Redesigning a nanobody against a divergent AAA domain protein

The target is a divergent AAA domain protein from Coriobacteriia: MQLPLDNNDPGFFAEADENQYFDRKSARLNPKETARHICAFANASGGKLVIGIEDDGTVTGFKRGGARSIEEFEQAALAGCEPVPEVHPARIPVTNSRGEDDRILVLEISPSSGHVISRRSDKAVFLR

The starting nanobody, numbered sequentially along the chain, is: EVQLVESGGGLVQAGGSLRLSCVASGITVEDYALAWYRQPPGNERDWVATIREGRTLYADSVKGRFTVSRDNAKNTLYLQMNSLEPEDTATYYCWDLDNKIWGQGTLVTVSS

Computed backbone of the complex, before any changes:
């Protein structure tokens, strides 16, 4: 059965309930929290962490005030996780809530094989 | 103060090669996570390659053609670019992932 998660559809990401395979986060998310989410997905069954959509589904992208750079999120696993989990970033064009051309970032996180992933800054381990 | 200075850009024919340098001060290239990004004209910056400790990662579009290396004695990161294509035309930036510092960039133009 095809799931909408497989086609990186922004409309689906904005409206769907978050679950064990999918979370959405603001581009204001700080590095420790970004690393926490990546670790949790990698230590569980993997999934998609979508940056640029608010908890309520509003597509704010990266042009909103206080957004961190998209490059920072693309490199977040290497910067903040140990050992480094397998993450595949994809930039997806969107129209943001202000009517501007913008993007969201999909981080597809593979489940870790044989290793527990910890956050590099404090060695903490996160599940789910 | 962390600074990154790129050099080695220029005009090169398709199929040619070029080596870019990123000289660091304020950090040790051996100990920090560093990346190469590139910005094609009129486009956003795209990831090229990242090195941390002994591991290197490459974007699919450059695998097998580009190689990252370091000279720790010169505190320099290199990007060896082979089999260049017109689509590789861009300003190339060095980026310190830990301090979030960009260099000023070096322009590579690949002519057909």
């Amino acid at each position: 059965m095809q799931l909408p998660l497989d086609n990186n559809d922004p409309g689906f990401f904005a409206e769907a309930d978050e679950n064990q395979y999918f979370d959405r986060k603001s581009a204001r998310l700080n590095p420790k929290e970004t690393a926490r989410h990546i670790c949790a997905f990698a230590n569980a069954s993997g999934g998609k962490l979508v940056i640029g959509i608010e908890d309520d589904g509003t597509v704010t992208g990266f042009k909103r005030g206080g957004a961190r750079s998209i490059e920072e999120f693309e490199q977040a696993a290497l910067a903040g996780c140990e050992p480094v989990p397998e993450v595949h970033p994809a930039r997806i064009p969107v129209t943001n809530s202000r009517g501007e051309d913008d993007r969201i970032l999909v981080l597809e996180i593979s489940p870790s094989s044989g290793h527990v992933i910890s956050r590099r800054s404090d060695k903490a381990v996160f599940l789910r | 103060e962390v600074q990154l200075v790129e050099s080695g850009g220029g005009l090169v024919q398709a199929g040619g090669s070029l080596r870019l340098s990123c000289v660091a001060s304020g950090i040790t290239v051996e100990d920090y996570a560093l990346a190469w990004y590139r910005q094609p004209p009129g486009n956003e910056r795209d990831w090229v390659a990242t090195i941390r400790e002994g591991r290197t990662l490459y974007a699919d579009s450059v695998k097998g053609r580009f190689t990252v290396s370091r000279d720790n004695a010169k505190n320099t990161l290199y990007l060896q670019m082979n089999s260049l294509e017109p689509e590789d035309t861009a300003t190339y930036y060095c980026w310190d992932l830990d301090n979030k510092i960009w260099g000023q960039g070096t322009l590579v133009t690949v002519s057909s």

All structures and binding changes here come from computer prediction, not from laboratory measurement.

1. We begin with E30S, E53G and R55K in the binder, and binding is expected to stay about level with the reference, our best design so far and for now the starting sequence. Position 30, in CDR1, has no lasting contact either way. In CDR2, glycine gives up a faint touch on target R120, while lysine grazes target V84 just as arginine does. Little is at stake, and the reference stays.

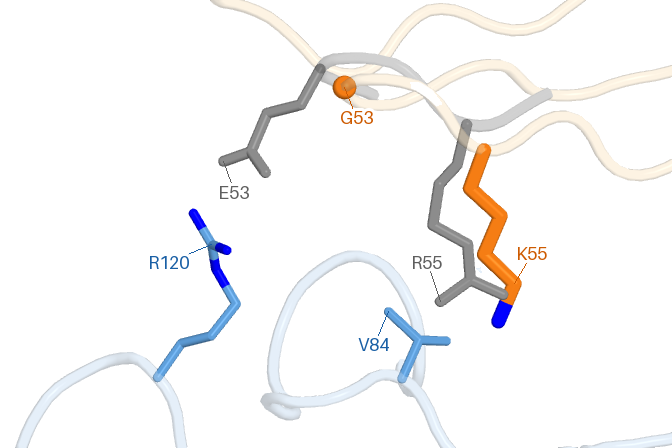
Binder changes R55K and E53G near target V84 and R120, with old side chains gray, new ones orange and target residues blue. These views use one predicted model apiece and draw its polar contacts as dashes; the text counts only contacts that most of the models share.

2. With T50V, R52D and R55H, all in CDR2, the predicted interaction suffers severely, and the binder has no reliable placement. In the reference, T50 hydrogen-bonds to target Q75 and rests on target L78. Binder R52 hydrogen-bonds to the backbone of that leucine and lies against both it and target R120. Valine has no hydroxyl, and aspartate is short and cannot donate arginine's bond, so either loss could matter.

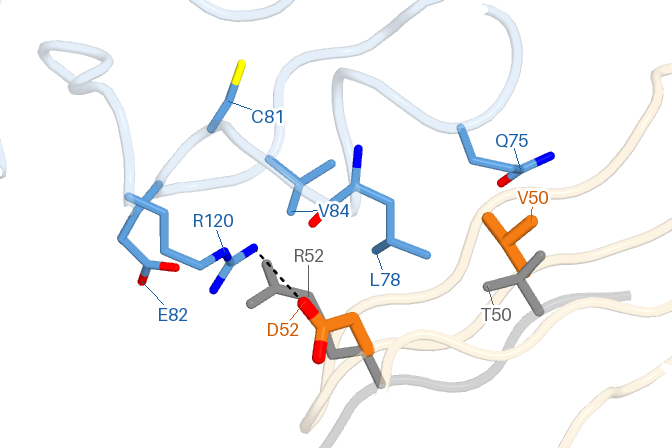
R52D and T50V, with target Q75, L78 and R120.

3. Next is L97I in CDR3, which is predicted to outperform the reference. Both side chains lie against target Q75. Elsewhere, binder D46 gains a salt bridge to target R91, while binder E44 stops packing against target R103. Isoleucine branches closer to the backbone and may seat the loop differently, though the local contacts do not explain the gain. This becomes the reference.

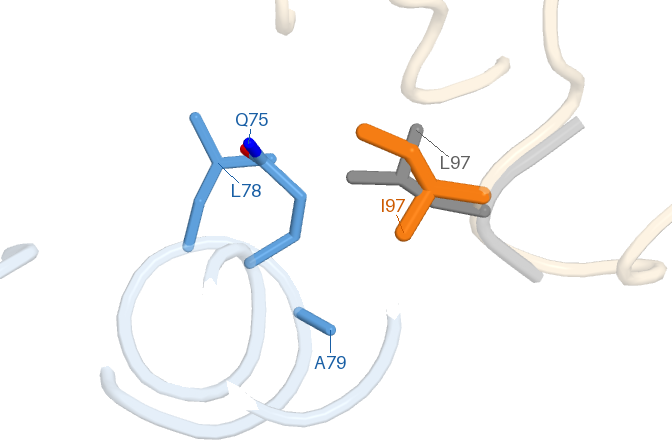
L97I, with target Q75, L78 and A79.

4. Against the new reference, A33G, R52T and I97E are predicted to leave a much poorer binder, with no dependable docking. A33, in CDR1, only brushes target L78. The other two changes shorten the arginine that reaches the target backbone and put a charge where isoleucine meets target Q75. They are the likelier culprits, but we cannot separate them.

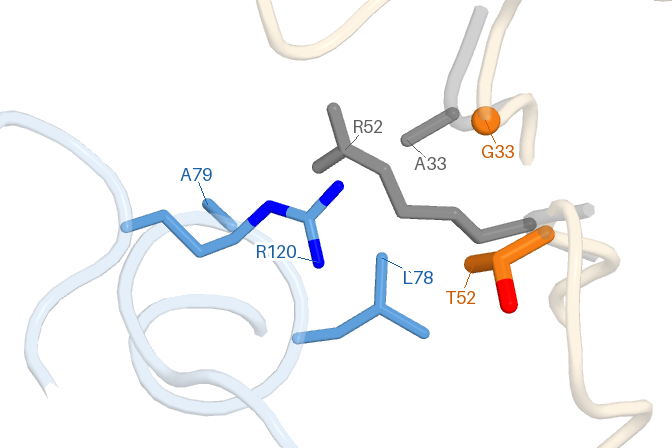
R52T and A33G, laid onto the earlier design's pose, with target L78, A79 and R120.

5. The design with T50Q, R55F and W95Y loses predicted affinity. Glutamine keeps the hydrogen bond to target Q75, and phenylalanine touches target L78 as well as V84. The binder even adds contacts through A33, W47 and I97. But W95, in CDR3, spans target E71, E72 and Q75, whereas tyrosine only skims Q75. Extra contacts elsewhere may not replace that broad ring against the helix.

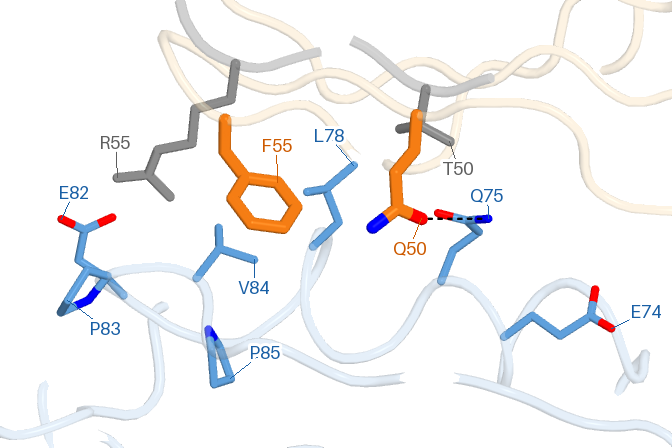
T50Q and R55F, with target Q75, L78 and V84.

6. Between the reference and the design with T50K and R52W, the better predicted binder is the reference, by far. The variant finds no convincing position on the target. A long, charged lysine replaces the small threonine beside target Q75 and L78, and a rigid ring replaces the flexible arginine. Crowding and lost hydrogen bonds are both plausible.

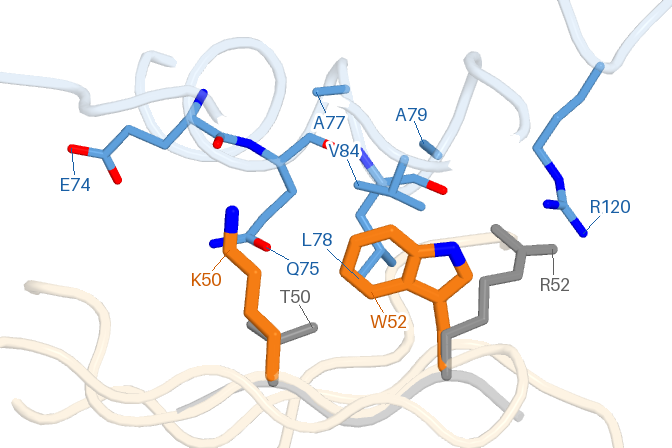
R52W and T50K, laid onto the earlier design's pose, with target Q75, L78 and R120.

7. Now take T50Q, E53Q and R55I, where binding is expected to decrease. Glutamine 50 again bonds to target Q75, and binder A33 and I97 pick up contacts. However, position 53 loses a salt bridge to target R120, along with a close approach to the like-charged target E82, and position 55 lets go of target V84. Both designs with Q50 fall short, which hints at excess bulk without isolating it.

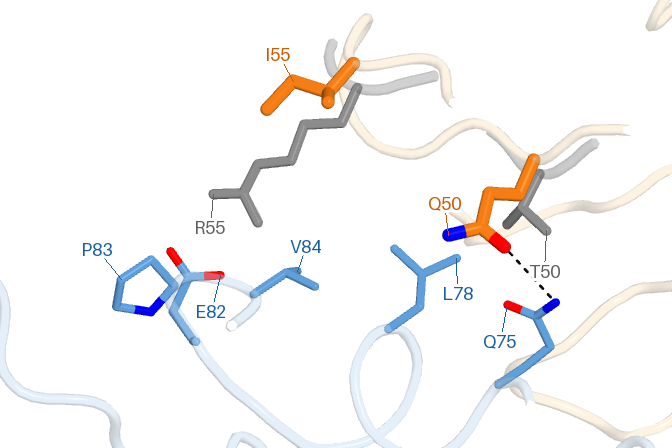
T50Q and R55I, with target Q75, L78 and V84.

8. With L57E in CDR2 and K100L in CDR3, the predicted interaction benefits. Position 57 loses only a glancing touch on target L78. Binder K100 forms a salt bridge with target E72, but also sits near the positive target R68. Leucine still packs against E72 and carries no charge, so relief from repulsion may outweigh the lost bridge. Binder A33 also settles onto target L78. We carry both changes forward in the reference, without knowing each one's share.

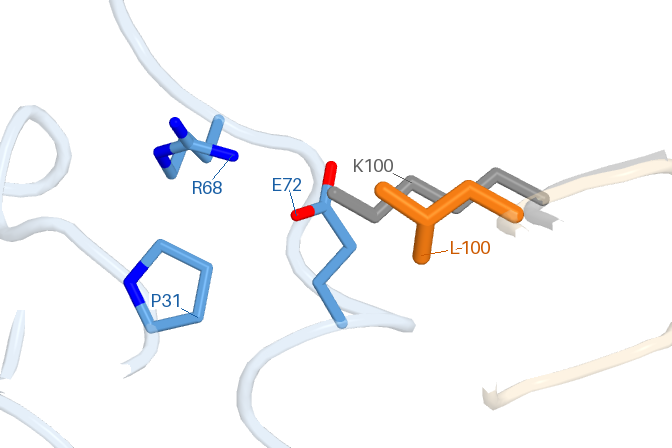
K100L, with target P31, R68 and E72.

9. The design with R52D and W95N is predicted to underperform the reference badly, and no trustworthy complex emerges. Two large side chains become small polar ones, unlikely to cover target L78 and R120 on one side or E71, E72 and Q75 on the other. Aspartate might seem a natural partner for R120, but any attraction appears insufficient here.

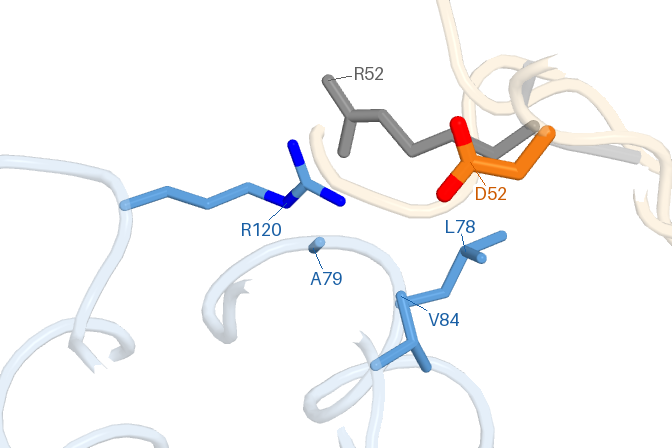
R52D, laid onto the earlier design's pose, with target L78, A79 and R120.

10. R52N and L100I are predicted to make a far poorer binder. Asparagine keeps the hydrogen bond to the backbone of target L78, and isoleucine still lies against target E72. What disappears is the packing of position 52 on target L78 and R120, and of binder A33 on L78. This suggests that the hydrogen bond alone is not enough, although L100I may contribute to the loss.

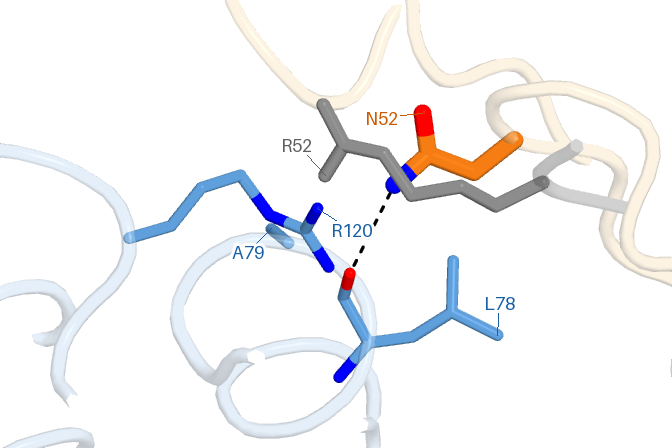
R52N, with target L78, A79 and R120.

11. The design with R55T, W95F and L100I loses a great deal of predicted affinity, and the binder shifts on the target. Threonine drops the arginine's packing and backbone hydrogen bond at target V84. Phenylalanine holds none of the tryptophan's contacts, and isoleucine leaves target E72 to graze target R103. As with tyrosine, a smaller aromatic ring seems a poor substitute at 95, though the whole pose has changed.

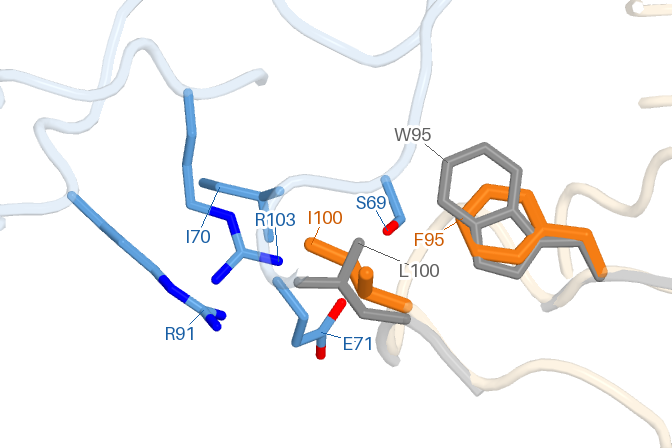
W95F and L100I, with the old binder laid onto the new pose, near target E71, R91 and R103.

12. Comparing the reference with I97R and L100V, the prediction strongly favors the reference. The variant has no credible binding position. Arginine brings length and charge to the spot against target Q75, while valine shortens the side chain resting on target E72. Either could unseat CDR3 from the helix.

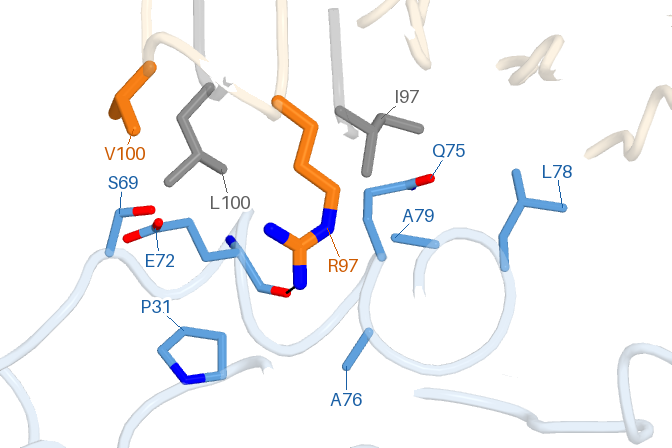
I97R and L100V, with target E72, Q75 and L78.

13. Once we introduce I51L, I97F and D98Y, binding is expected to fall sharply. Position 51, in CDR2, loses a faint touch on target L78. Phenylalanine reaches beyond target Q75 to L78 and A79, and tyrosine 98 brushes target A79 and R120. Meanwhile binder R52 trades its packing on R120 for a salt bridge with target E82, and binder A33 leaves L78. The new rings may be displacing useful neighbors.

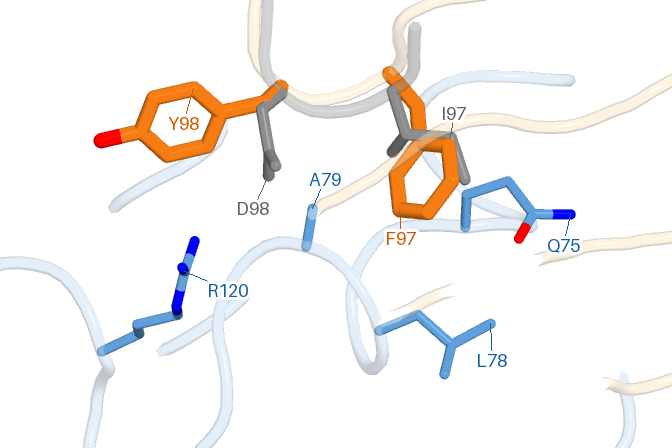
I97F and D98Y, with target Q75, L78, A79 and R120.

14. With R52I alone, the predicted interaction suffers. Isoleucine cannot bond to the backbone of target L78, and it only grazes L78, A79 and R120. Binder E57 gains a contact with L78, but binder A33, D46 and W95 lose theirs with target L78, R91 and Q75, respectively. This single change shows that arginine is preferred despite the like charge of R120, probably for its combination of reach and hydrogen bonding.

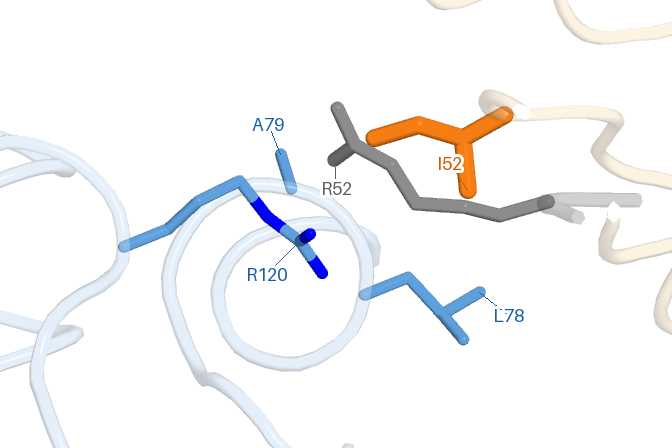
R52I, with target L78, A79 and R120.

15. The design with I51Q, I97G and D98R is predicted to trail the reference by a wide margin, with no reliable docking. Binder I51 and D98 make only slight contact, with target L78 and A79. Glycine removes the side chain against target Q75 and may loosen CDR3, while glutamine could disturb the binder's own packing and arginine reverses a charge. The cause remains open.

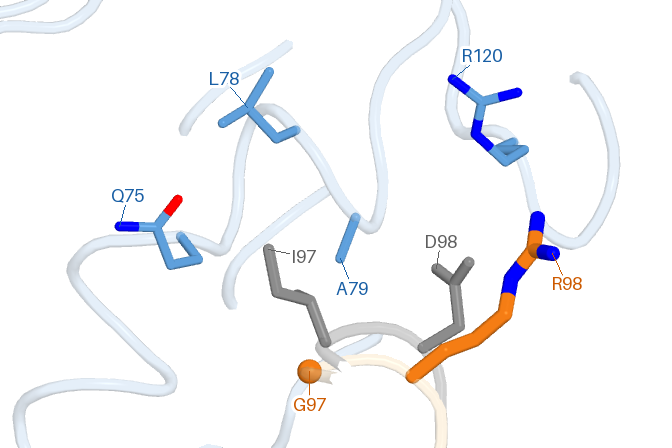
I97G and D98R, with target Q75, A79 and R120.

16. I51V and E53G are predicted to leave binding essentially unchanged. Valine brushes target L78 as isoleucine does, and glycine again gives up a marginal touch on target R120. These peripheral positions seem to tolerate this trimming, and we keep the reference.

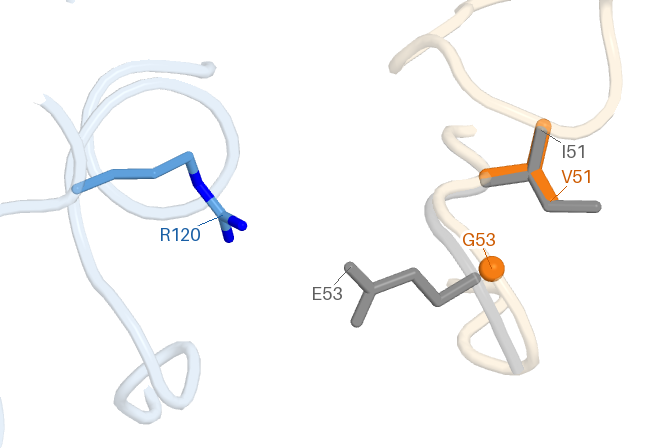
E53G and I51V, with target R120.

17. The design with T50S, E53G and R55K gains predicted affinity. Serine keeps the hydrogen bond to target Q75 but no longer packs on L78. Glycine makes no steady contact, and lysine merely grazes target V84, without arginine's backbone bond. In return, binder W47 meets target Q75, and binder R52 adds a hydrogen bond to the backbone of target A79. E53G and R55K were part of the neutral first design, so the smaller serine may be what lets the binder settle, but the background differs. All three changes are kept.

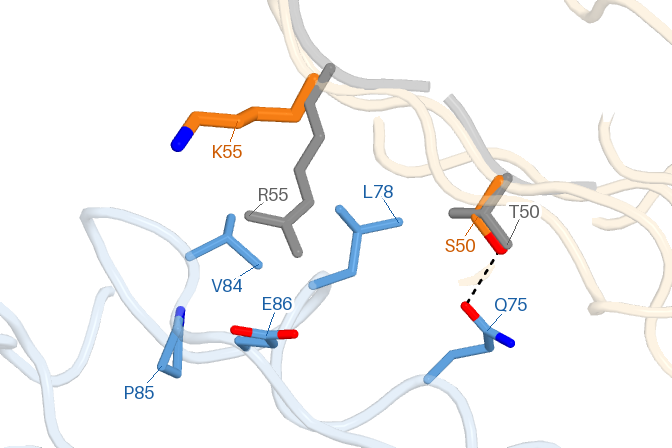
T50S and R55K, with target Q75, L78 and V84.

This last design is the best overall. It carries T50S, E53G, R55K, L57E, L97I and K100L, has a confidently modelled interface, and is predicted to bind far better than the start.

Its sequence is: EVQLVESGGGLVQAGGSLRLSCVASGITVEDYALAWYRQPPGNERDWVASIRGGKTEYADSVKGRFTVSRDNAKNTLYLQMNSLEPEDTATYYCWDIDNLIWGQGTLVTVSS

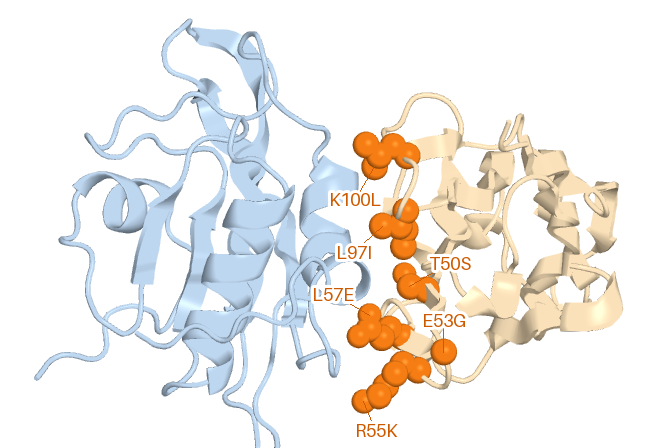
The final complex, with the target pale blue, the binder pale orange and side chains that differ from the start as orange spheres.

So what does this target want? The predictions favor close coverage of its helical surface from E71 to A79. On the binder, that means tryptophan at 95 across target E71, E72 and Q75, isoleucine at 97 against Q75, and leucine at 100 against E72. They favor a small hydroxyl side chain at 50 to bond with Q75, and arginine at 52 to pack on target L78 and R120 while bonding to the helix backbone.

The binder's framework also contributes, although these positions are never varied. Y37 hydrogen-bonds to target E74 and Q75, W47 rests on Q75, and W102 on target E71. The acidic E44 and D46 pair with target R91, E44 also pairs with target R103, and the backbone of binder R45 bonds to R91.

Binder positions 30 and 53 appear forgiving. The predictions discourage replacing R52 or shrinking W95 and, on the evidence of combined changes, long side chains at 50, isoleucine or valine at 100, and charge, an aromatic ring or glycine at 97. An added contact or salt bridge is no guarantee of better predicted binding, especially when it comes at the expense of these central contacts.